The target is a bacterial PIN domain protein. The site addressed here by a nanobody (VHH) spans strands, a helix and neighboring loops, including both ends of the target chain.

Target sequence: MTRVVLDTNIFISAILSPKSKAASIVKLVLDGKLHLVIAPAMWKELYAVLQYPKLQTLMKGNDVSMDEVKDLLYKIERIAITVPGAKKVDRTKKDVSDNMFLASAVEGKADFIVSGDSHLKEVKAFQGVEIVSPDVFIKMVRRE

Starting nanobody: EVQLVESGGGLVQAGGSLRLSCVASGIIVEYAAIAWYRQPPGNERDWVATIVDDETNYADSVKGRFTVSRDNAKNTLYLQMNSLEPEDTATYYCWDKIRRIWGQGTLVTVSS

Backbone model:
Amino acid sequence: MTRVVLDTNIFISAILSPKSKAASIVKLVLDGKLHLVIAPAMWKELYAVLQYPKLQTLMKGNDVSMDEVKDLLYKIERIAITVPGAKKVDRTKKDVSDNMFLASAVEGKADFIVSGDSHLKEVKAFQGVEIVSPDVFIKMVRRE
Amino acid sequence: EVQLVESGGGLVQAGGSLRLSCVASGIIVEYAAIAWYRQPPGNERDWVATIVDDETNYADSVKGRFTVSRDNAKNTLYLQMNSLEPEDTATYYCWDKIRRIWGQGTLVTVSS
Repeated sequence: MTRVVLDTNIFISAILSPKSKAASIVKLVLDGKLHLVIAPAMWKELYAVLQYPKLQTLMKGNDVSMDEVKDLLYKIERIAITVPGAKKVDRTKKDVSDNMFLASAVEGKADFIVSGDSHLKEVKAFQGVEIVSPDVFIKMVRRE
Repeated sequence: EVQLVESGGGLVQAGGSLRLSCVASGIIVEYAAIAWYRQPPGNERDWVATIVDDETNYADSVKGRFTVSRDNAKNTLYLQMNSLEPEDTATYYCWDKIRRIWGQGTLVTVSS
């Protein structure tokens, strides 16, 4: 079963737009068709973003309750592969959060990092981990 | 059932060239993420190259010498290996990154 690291924006997009490609990827994780690799720092970043008043306003405008978000995150936590995400990686020196995604992918033996972030995608591949957009990833997993 | 079958391995002199094939069944390679790995004698498998959505990525050790290509009509990937060195001696494998399936491997021996 494919192991993936998802950047924070994939979770945010899935929460705000249940019919999005990001939501489809998160659903594959919940359905046990993908293994999520995640680190404590990724949880911390996600929870921090969810506290922003602007995001809470967007959630309310999209009829998304915090109870629904908490339920989703609890389900993901139960099934995710947790790794430290602390290994030093010399590939990207500009952003500490980019390092945690690369480190987590290596530690968790992930097959992909799914990200829309241009800086992370510029790495393209790292130690056999492919960094792909949500669009590209969905095309690969949904083809029969 | 998904299968990957490598072929084209053999004995070649240093400086020579060899083309490996990976024939797939049960998947469509155009939409797959396929990697080449190699396992030198007595060592672990090392990533060599990957093709995803027409984009190719290479390990630093093979950049400029190896090229991955795809023939969608034949559902086959190729690894063109040029300027071969004895250090390239290994069993070469295809790997489907989505389904996590290995091929059987094909042996490449580069003599000095």

On the target, the strands contribute F112, E130 and V132, the helix V136, M140 and V141, and the loops T2, D111, K124 and G128, among others. Numbering runs sequentially along each chain, without an antibody scheme. All structures and binding outcomes are computed, and none is measured. Each design applies replacements to the working design, the best so far, and is compared with it.

Problem: Explain how N57E changes binding to the target.

Solution: It sharply erodes predicted binding. In the binder's CDR2, N57 rests against target A125 and hydrogen bonds to target E130. With glutamate, no reliable complex emerges. The likely cause is that a hydrogen bond donor gives way to a negative charge beside another carboxylate. N57 stays.

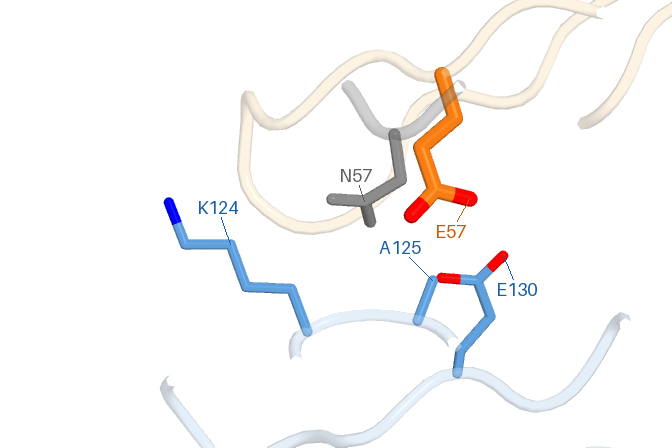
N57E near target K124, A125 and E130, with the old side chain gray, the new one orange and target residues blue. In every panel, a dashed line is a polar contact in that particular model; the text follows the consensus of the predictions, so the two can differ.

Problem: In which direction do E55Q and W95R together push binding?

Solution: Upward, in the prediction. CDR2 residue 55 still touches target K124 but gives up their salt bridge. In CDR3, residue 95 only grazes target D111, before and after. Nearby, binder K97 gains contact with target D111 and a salt bridge to target E130. A more positive binder may suit these acidic residues, although neither replacement can be credited separately. Both enter the working design.

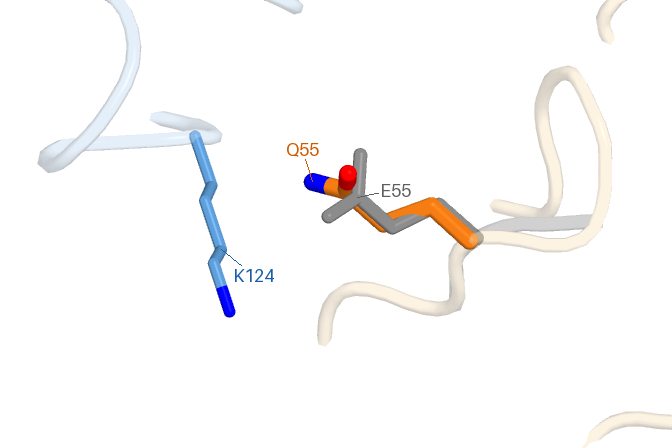
E55Q beside target K124.

Problem: Does Y31A leave binding intact?

Solution: Yes, predicted binding is essentially untouched. The CDR1 tyrosine lies against target R143, whereas alanine just brushes target M140. The ring's contact therefore seems to contribute little. With no clear gain, the working design keeps Y31.

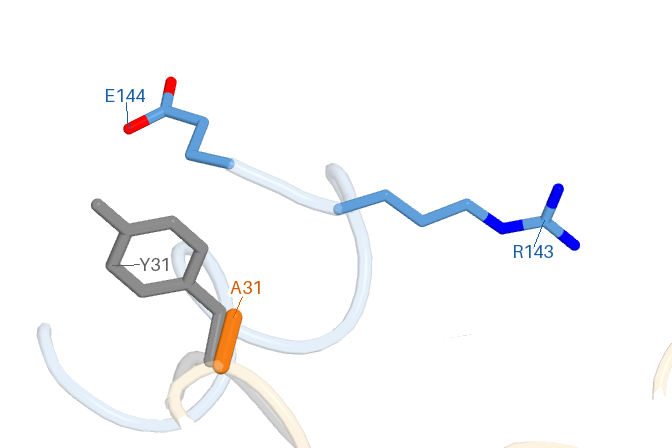
Y31A with target R143 and E144.

Problem: Explain briefly how T50D changes binding.

Solution: It greatly weakens modelled binding. T50, in CDR2, sits against target E130 and hydrogen bonds to it, while the aspartate design cannot be placed with confidence. Exchanging a hydroxyl for a carboxylate probably removes that bond and adds repulsion. T50 is retained.

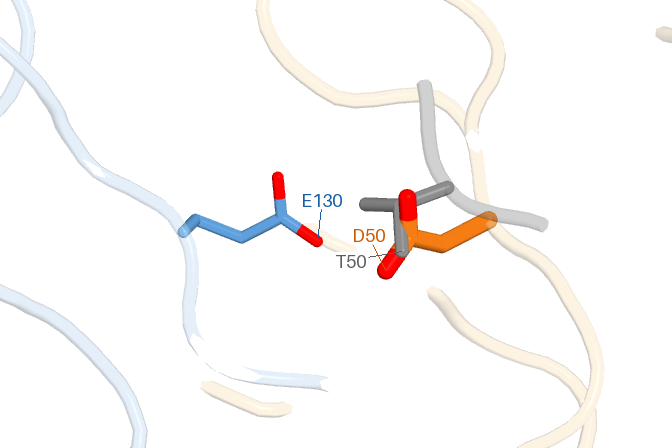
T50D beside target E130.

Problem: Which way do I98T and R100M together move binding?

Solution: Downward, as computed. In CDR3, I98 contacts target F112 and M140, and its backbone hydrogen bonds to target T2. Threonine preserves these and also reaches target V141. Methionine at 100 still touches target M1 and relieves the like-charge pairing with target R3, but forfeits the salt bridge to target D111.

Elsewhere, binder K97 gains a backbone hydrogen bond to target T2, while binder W47, N57 and K97 lose packing against target A125, K124 and E130, respectively. Either added polarity at 98 or lost charge at 100 could be responsible. Neither replacement is kept.

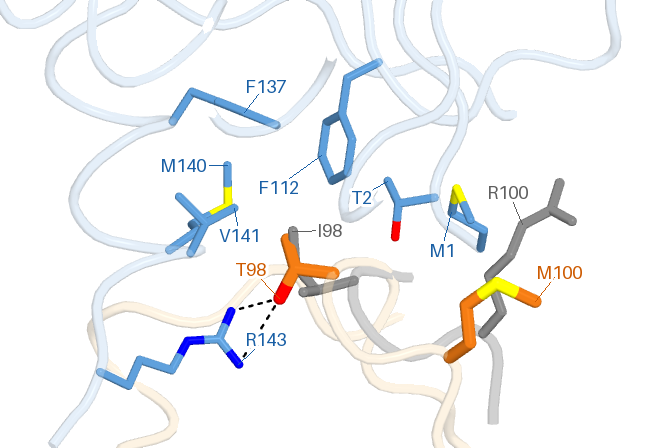
I98T and R100M with target residues including M1, T2, F112, M140 and V141.

Problem: Do A32L and T50V together leave binding intact?

Solution: No, they severely impair predicted binding. Beforehand, CDR1 residue A32 skims target M140 and binder T50 hydrogen bonds to target E130. Afterward, there is no dependable bound arrangement. Valine has threonine's shape without its hydroxyl, which makes the lost bond a plausible cause, but leucine's bulk could also matter. Both are discarded.

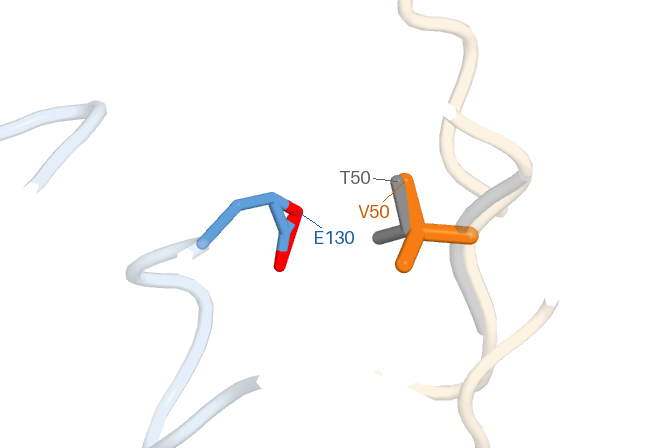
T50V next to target E130.

Problem: Describe what Q55Y does to binding.

Solution: It erodes computed binding. Tyrosine touches target K124 as glutamine does, but binder W47, V52 and N57 lose their respective contacts with target A125, M140 and K124. Accommodating the ring may unsettle neighboring residues without adding anything in return. Q55 remains.

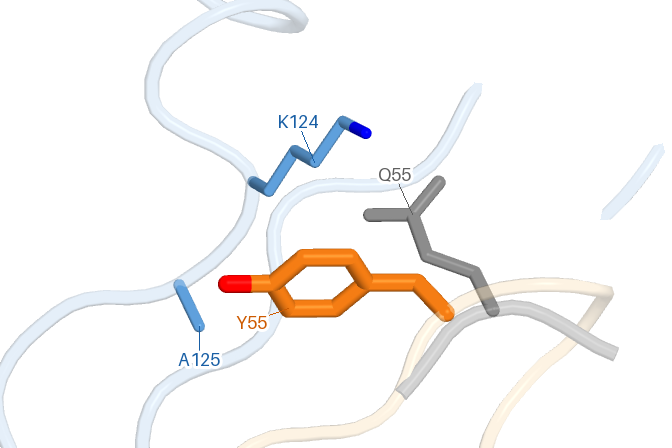
Q55Y with target K124 and A125.

Problem: In which direction does D53Y push binding?

Solution: Nowhere; predicted binding stays about level. In CDR2, D53 contacts target V136 and forms a salt bridge with target K139. Tyrosine instead leans against K139. The new packing may offset the lost interactions, or the position may matter little. The working design keeps D53.

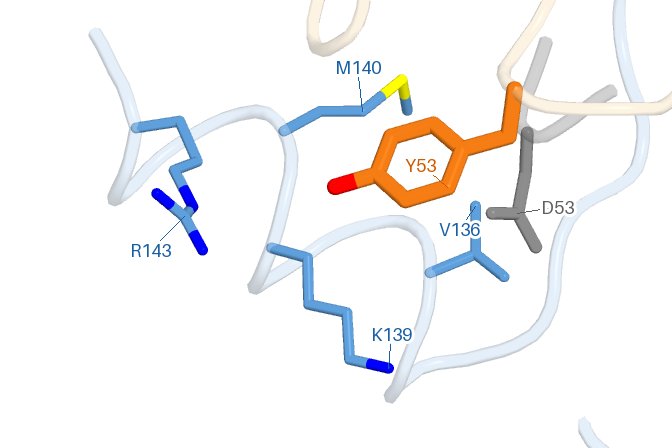
D53Y with target V136, K139, M140 and R143.

Problem: Does I98V leave binding intact?

Solution: No, it impairs modelled binding. Valine keeps the backbone hydrogen bond to target T2 and still meets target F112 and M140, so the contacts do not explain the decline. Being one carbon smaller, it may fill the space less snugly. I98 stays.

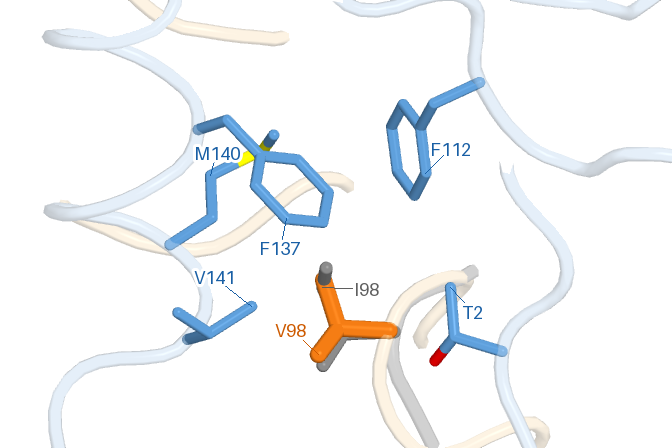
I98V among target T2, F112, F137, M140 and V141.

Problem: Explain briefly how K97V changes binding.

Solution: It causes a large loss of predicted binding. From CDR3, K97 hydrogen bonds to the backbones of target D111 and G128, lies against D111, F112 and E130, and forms a salt bridge with E130. The valine design yields no trustworthy complex, presumably because a short, nonpolar side chain lacks the reach and charge for this network. K97 is retained.

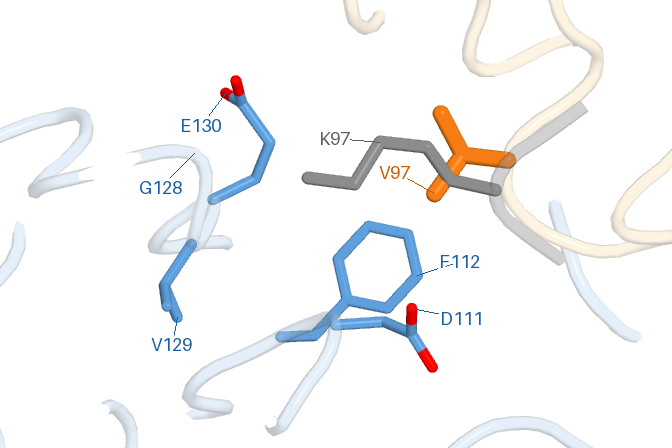
K97V with target D111, F112, G128, V129 and E130.

Problem: Which way does I98S push binding?

Solution: Downward, in the model. Serine maintains the backbone bond to target T2 and contact with target M140, but no longer reaches target F112. Binder N57 also loses contact with target K124. A small polar side chain probably covers this hydrophobic patch poorly, and the replacement is dropped.

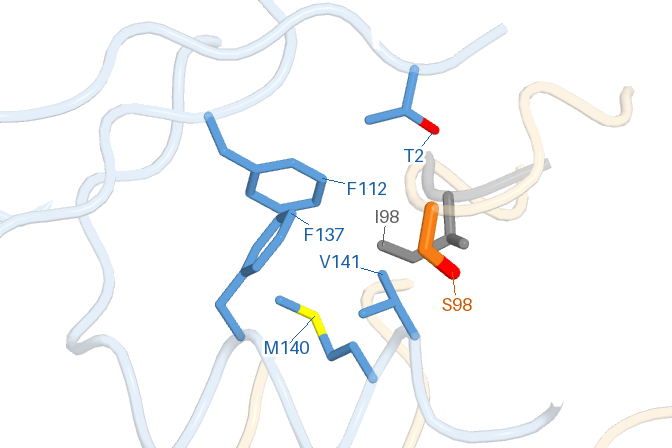
I98S among target T2, F112, F137, M140 and V141.

Problem: Does I98T on its own leave binding intact?

Solution: No, predicted binding suffers. The backbone bond to target T2 survives, but the side chain trades target F112 and M140 for V141. This replacement is thus unfavorable even without R100M, whose separate effect remains unknown. The patch appears to prefer isoleucine's larger nonpolar surface, and I98 remains.

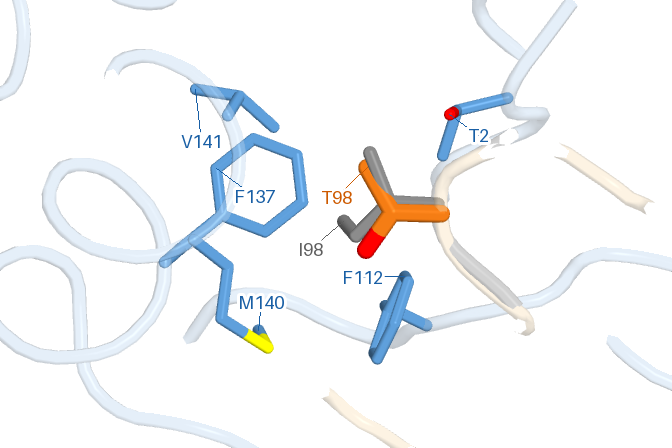
I98T with target T2, F112, F137, M140 and V141.

Problem: Say how T50N changes binding.

Solution: It erodes computed binding drastically. Threonine's hydrogen bond to target E130 gives way to a design with no credible placement. Asparagine can also donate hydrogen bonds, so polarity alone seems insufficient. The position probably needs threonine's compact shape and the precise location of its hydroxyl. T50 stays.

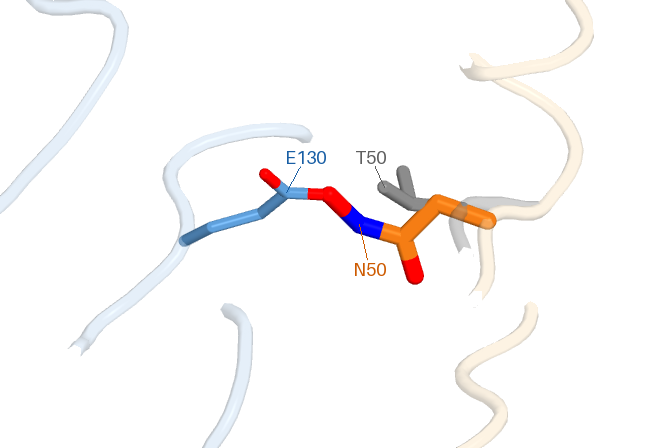
T50N beside target E130.

Problem: In which direction do Q55W and I98K together push binding?

Solution: Steeply downward, as predicted. In the working design, Q55 touches target K124 and I98 nestles against target F112 and M140. The new design has no convincing bound structure. A charge in the hydrophobic patch and a bulky ring at 55 are both plausible causes, and this pairing cannot separate them. Neither is carried forward.

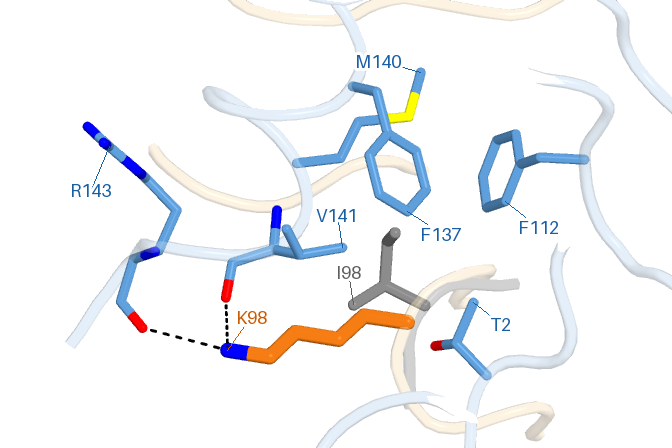
I98K with target residues including T2, F112, M140 and R143.

Problem: Does N57D leave binding intact?

Solution: No, it greatly impairs modelled binding. N57 contacts target K124 and A125 and hydrogen bonds to target E130, whereas aspartate leaves the complex unresolved. Because the two side chains are nearly the same size, this result and N57E together suggest that the trouble is an acid taking a donor's place beside E130. N57 is kept.

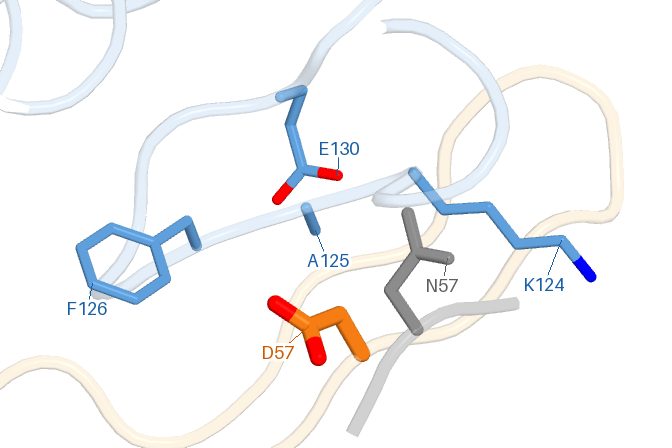
N57D with target K124, A125, F126 and E130.

Problem: Explain briefly how A32V changes binding.

Solution: It boosts predicted binding. Both alanine and valine only graze target M140, so the contacts offer no explanation. Valine might help support the shape of CDR1. The result also cautions against blaming added bulk at 32 for the loss with A32L and T50V. V32 joins the working design.

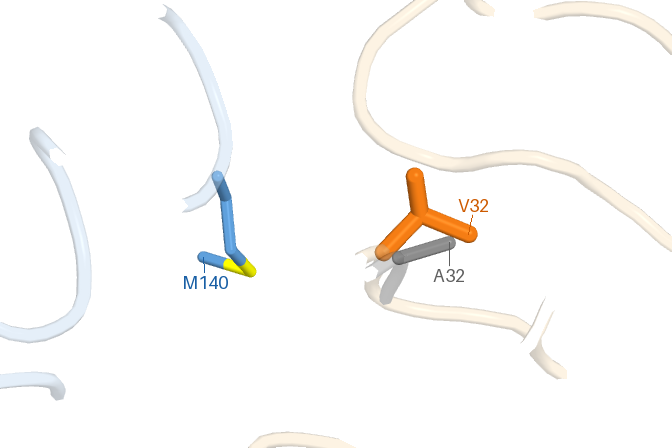
A32V near target M140.

Problem: Which way does V52Y move binding?

Solution: Upward, as computed. In CDR2, valine contacts only target M140, while tyrosine spreads across target E130, V132, V136 and M140. The ring plausibly fills space between the target's strand and helix.

Elsewhere, binder R100 gains a hydrogen bond to the backbone of target K109. Binder D53 loses contact with target V136, and binder K97 gives up its bond to the target D111 backbone and its packing against E130, though the salt bridge persists. The gains apparently outweigh these losses, and Y52 enters the working design.

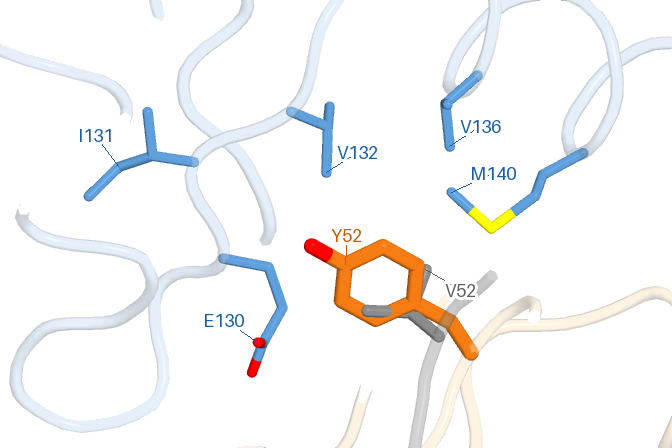
V52Y with target E130, I131, V132, V136 and M140.

Problem: Does I98Y leave binding intact?

Solution: No, it severely impairs predicted binding. Tyrosine keeps the backbone bond to target T2 and contact with F112, leaves M140, and presses against target T2, L34, F137 and V141. The nanobody shifts, however: its R95 loses a salt bridge to target D111, and its W47 and R100 lose contact with target Q127 and M1, respectively. The ring seems too large to fit without disturbing the wider interface. I98 stays.

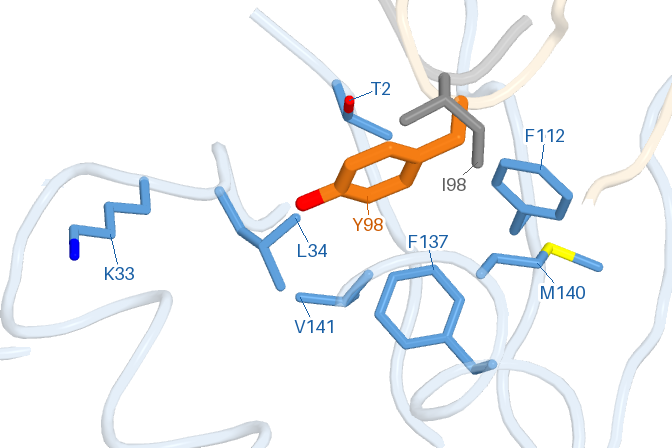
I98Y with target residues including T2, L34, F112, F137 and V141.

The best design overall carries A32V, V52Y, E55Q and W95R. It is predicted to bind far better than the starting nanobody, and its interface is modelled with confidence.

Final sequence: EVQLVESGGGLVQAGGSLRLSCVASGIIVEYVAIAWYRQPPGNERDWVATIYDDQTNYADSVKGRFTVSRDNAKNTLYLQMNSLEPEDTATYYCRDKIRRIWGQGTLVTVSS

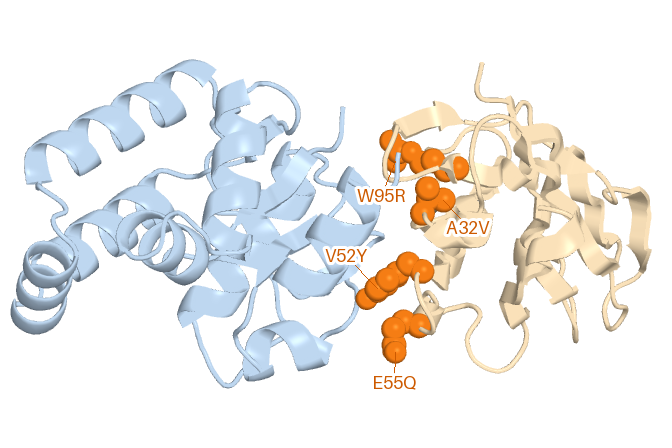
The whole final complex, with the target pale blue, the binder pale orange and side chains that differ from the start as orange spheres.

Against this target, the predictions favor a binder that surrounds target E130 with hydrogen bond donors and positive charge: threonine at 50, asparagine at 57 and lysine at 97. They also favor well-fitted nonpolar surface, with isoleucine at 98 against target F112 and M140, and tyrosine at 52 across target V132, V136 and M140. Binder R95 and R100 pair with target D111 in the final model, although neither is tested alone. Valine is preferred to alanine at 32 for reasons the contacts leave unclear, and glutamine at 55 is favored together with R95. Positions 31 and 53 each tolerate the one replacement tried.

The predictions disfavor acids at binder positions 50 and 57, asparagine in place of T50, a short nonpolar residue at 97 and tyrosine at 55. At 98, they argue against going smaller, more polar or as bulky as tyrosine, even when the new side chain touches more of the target.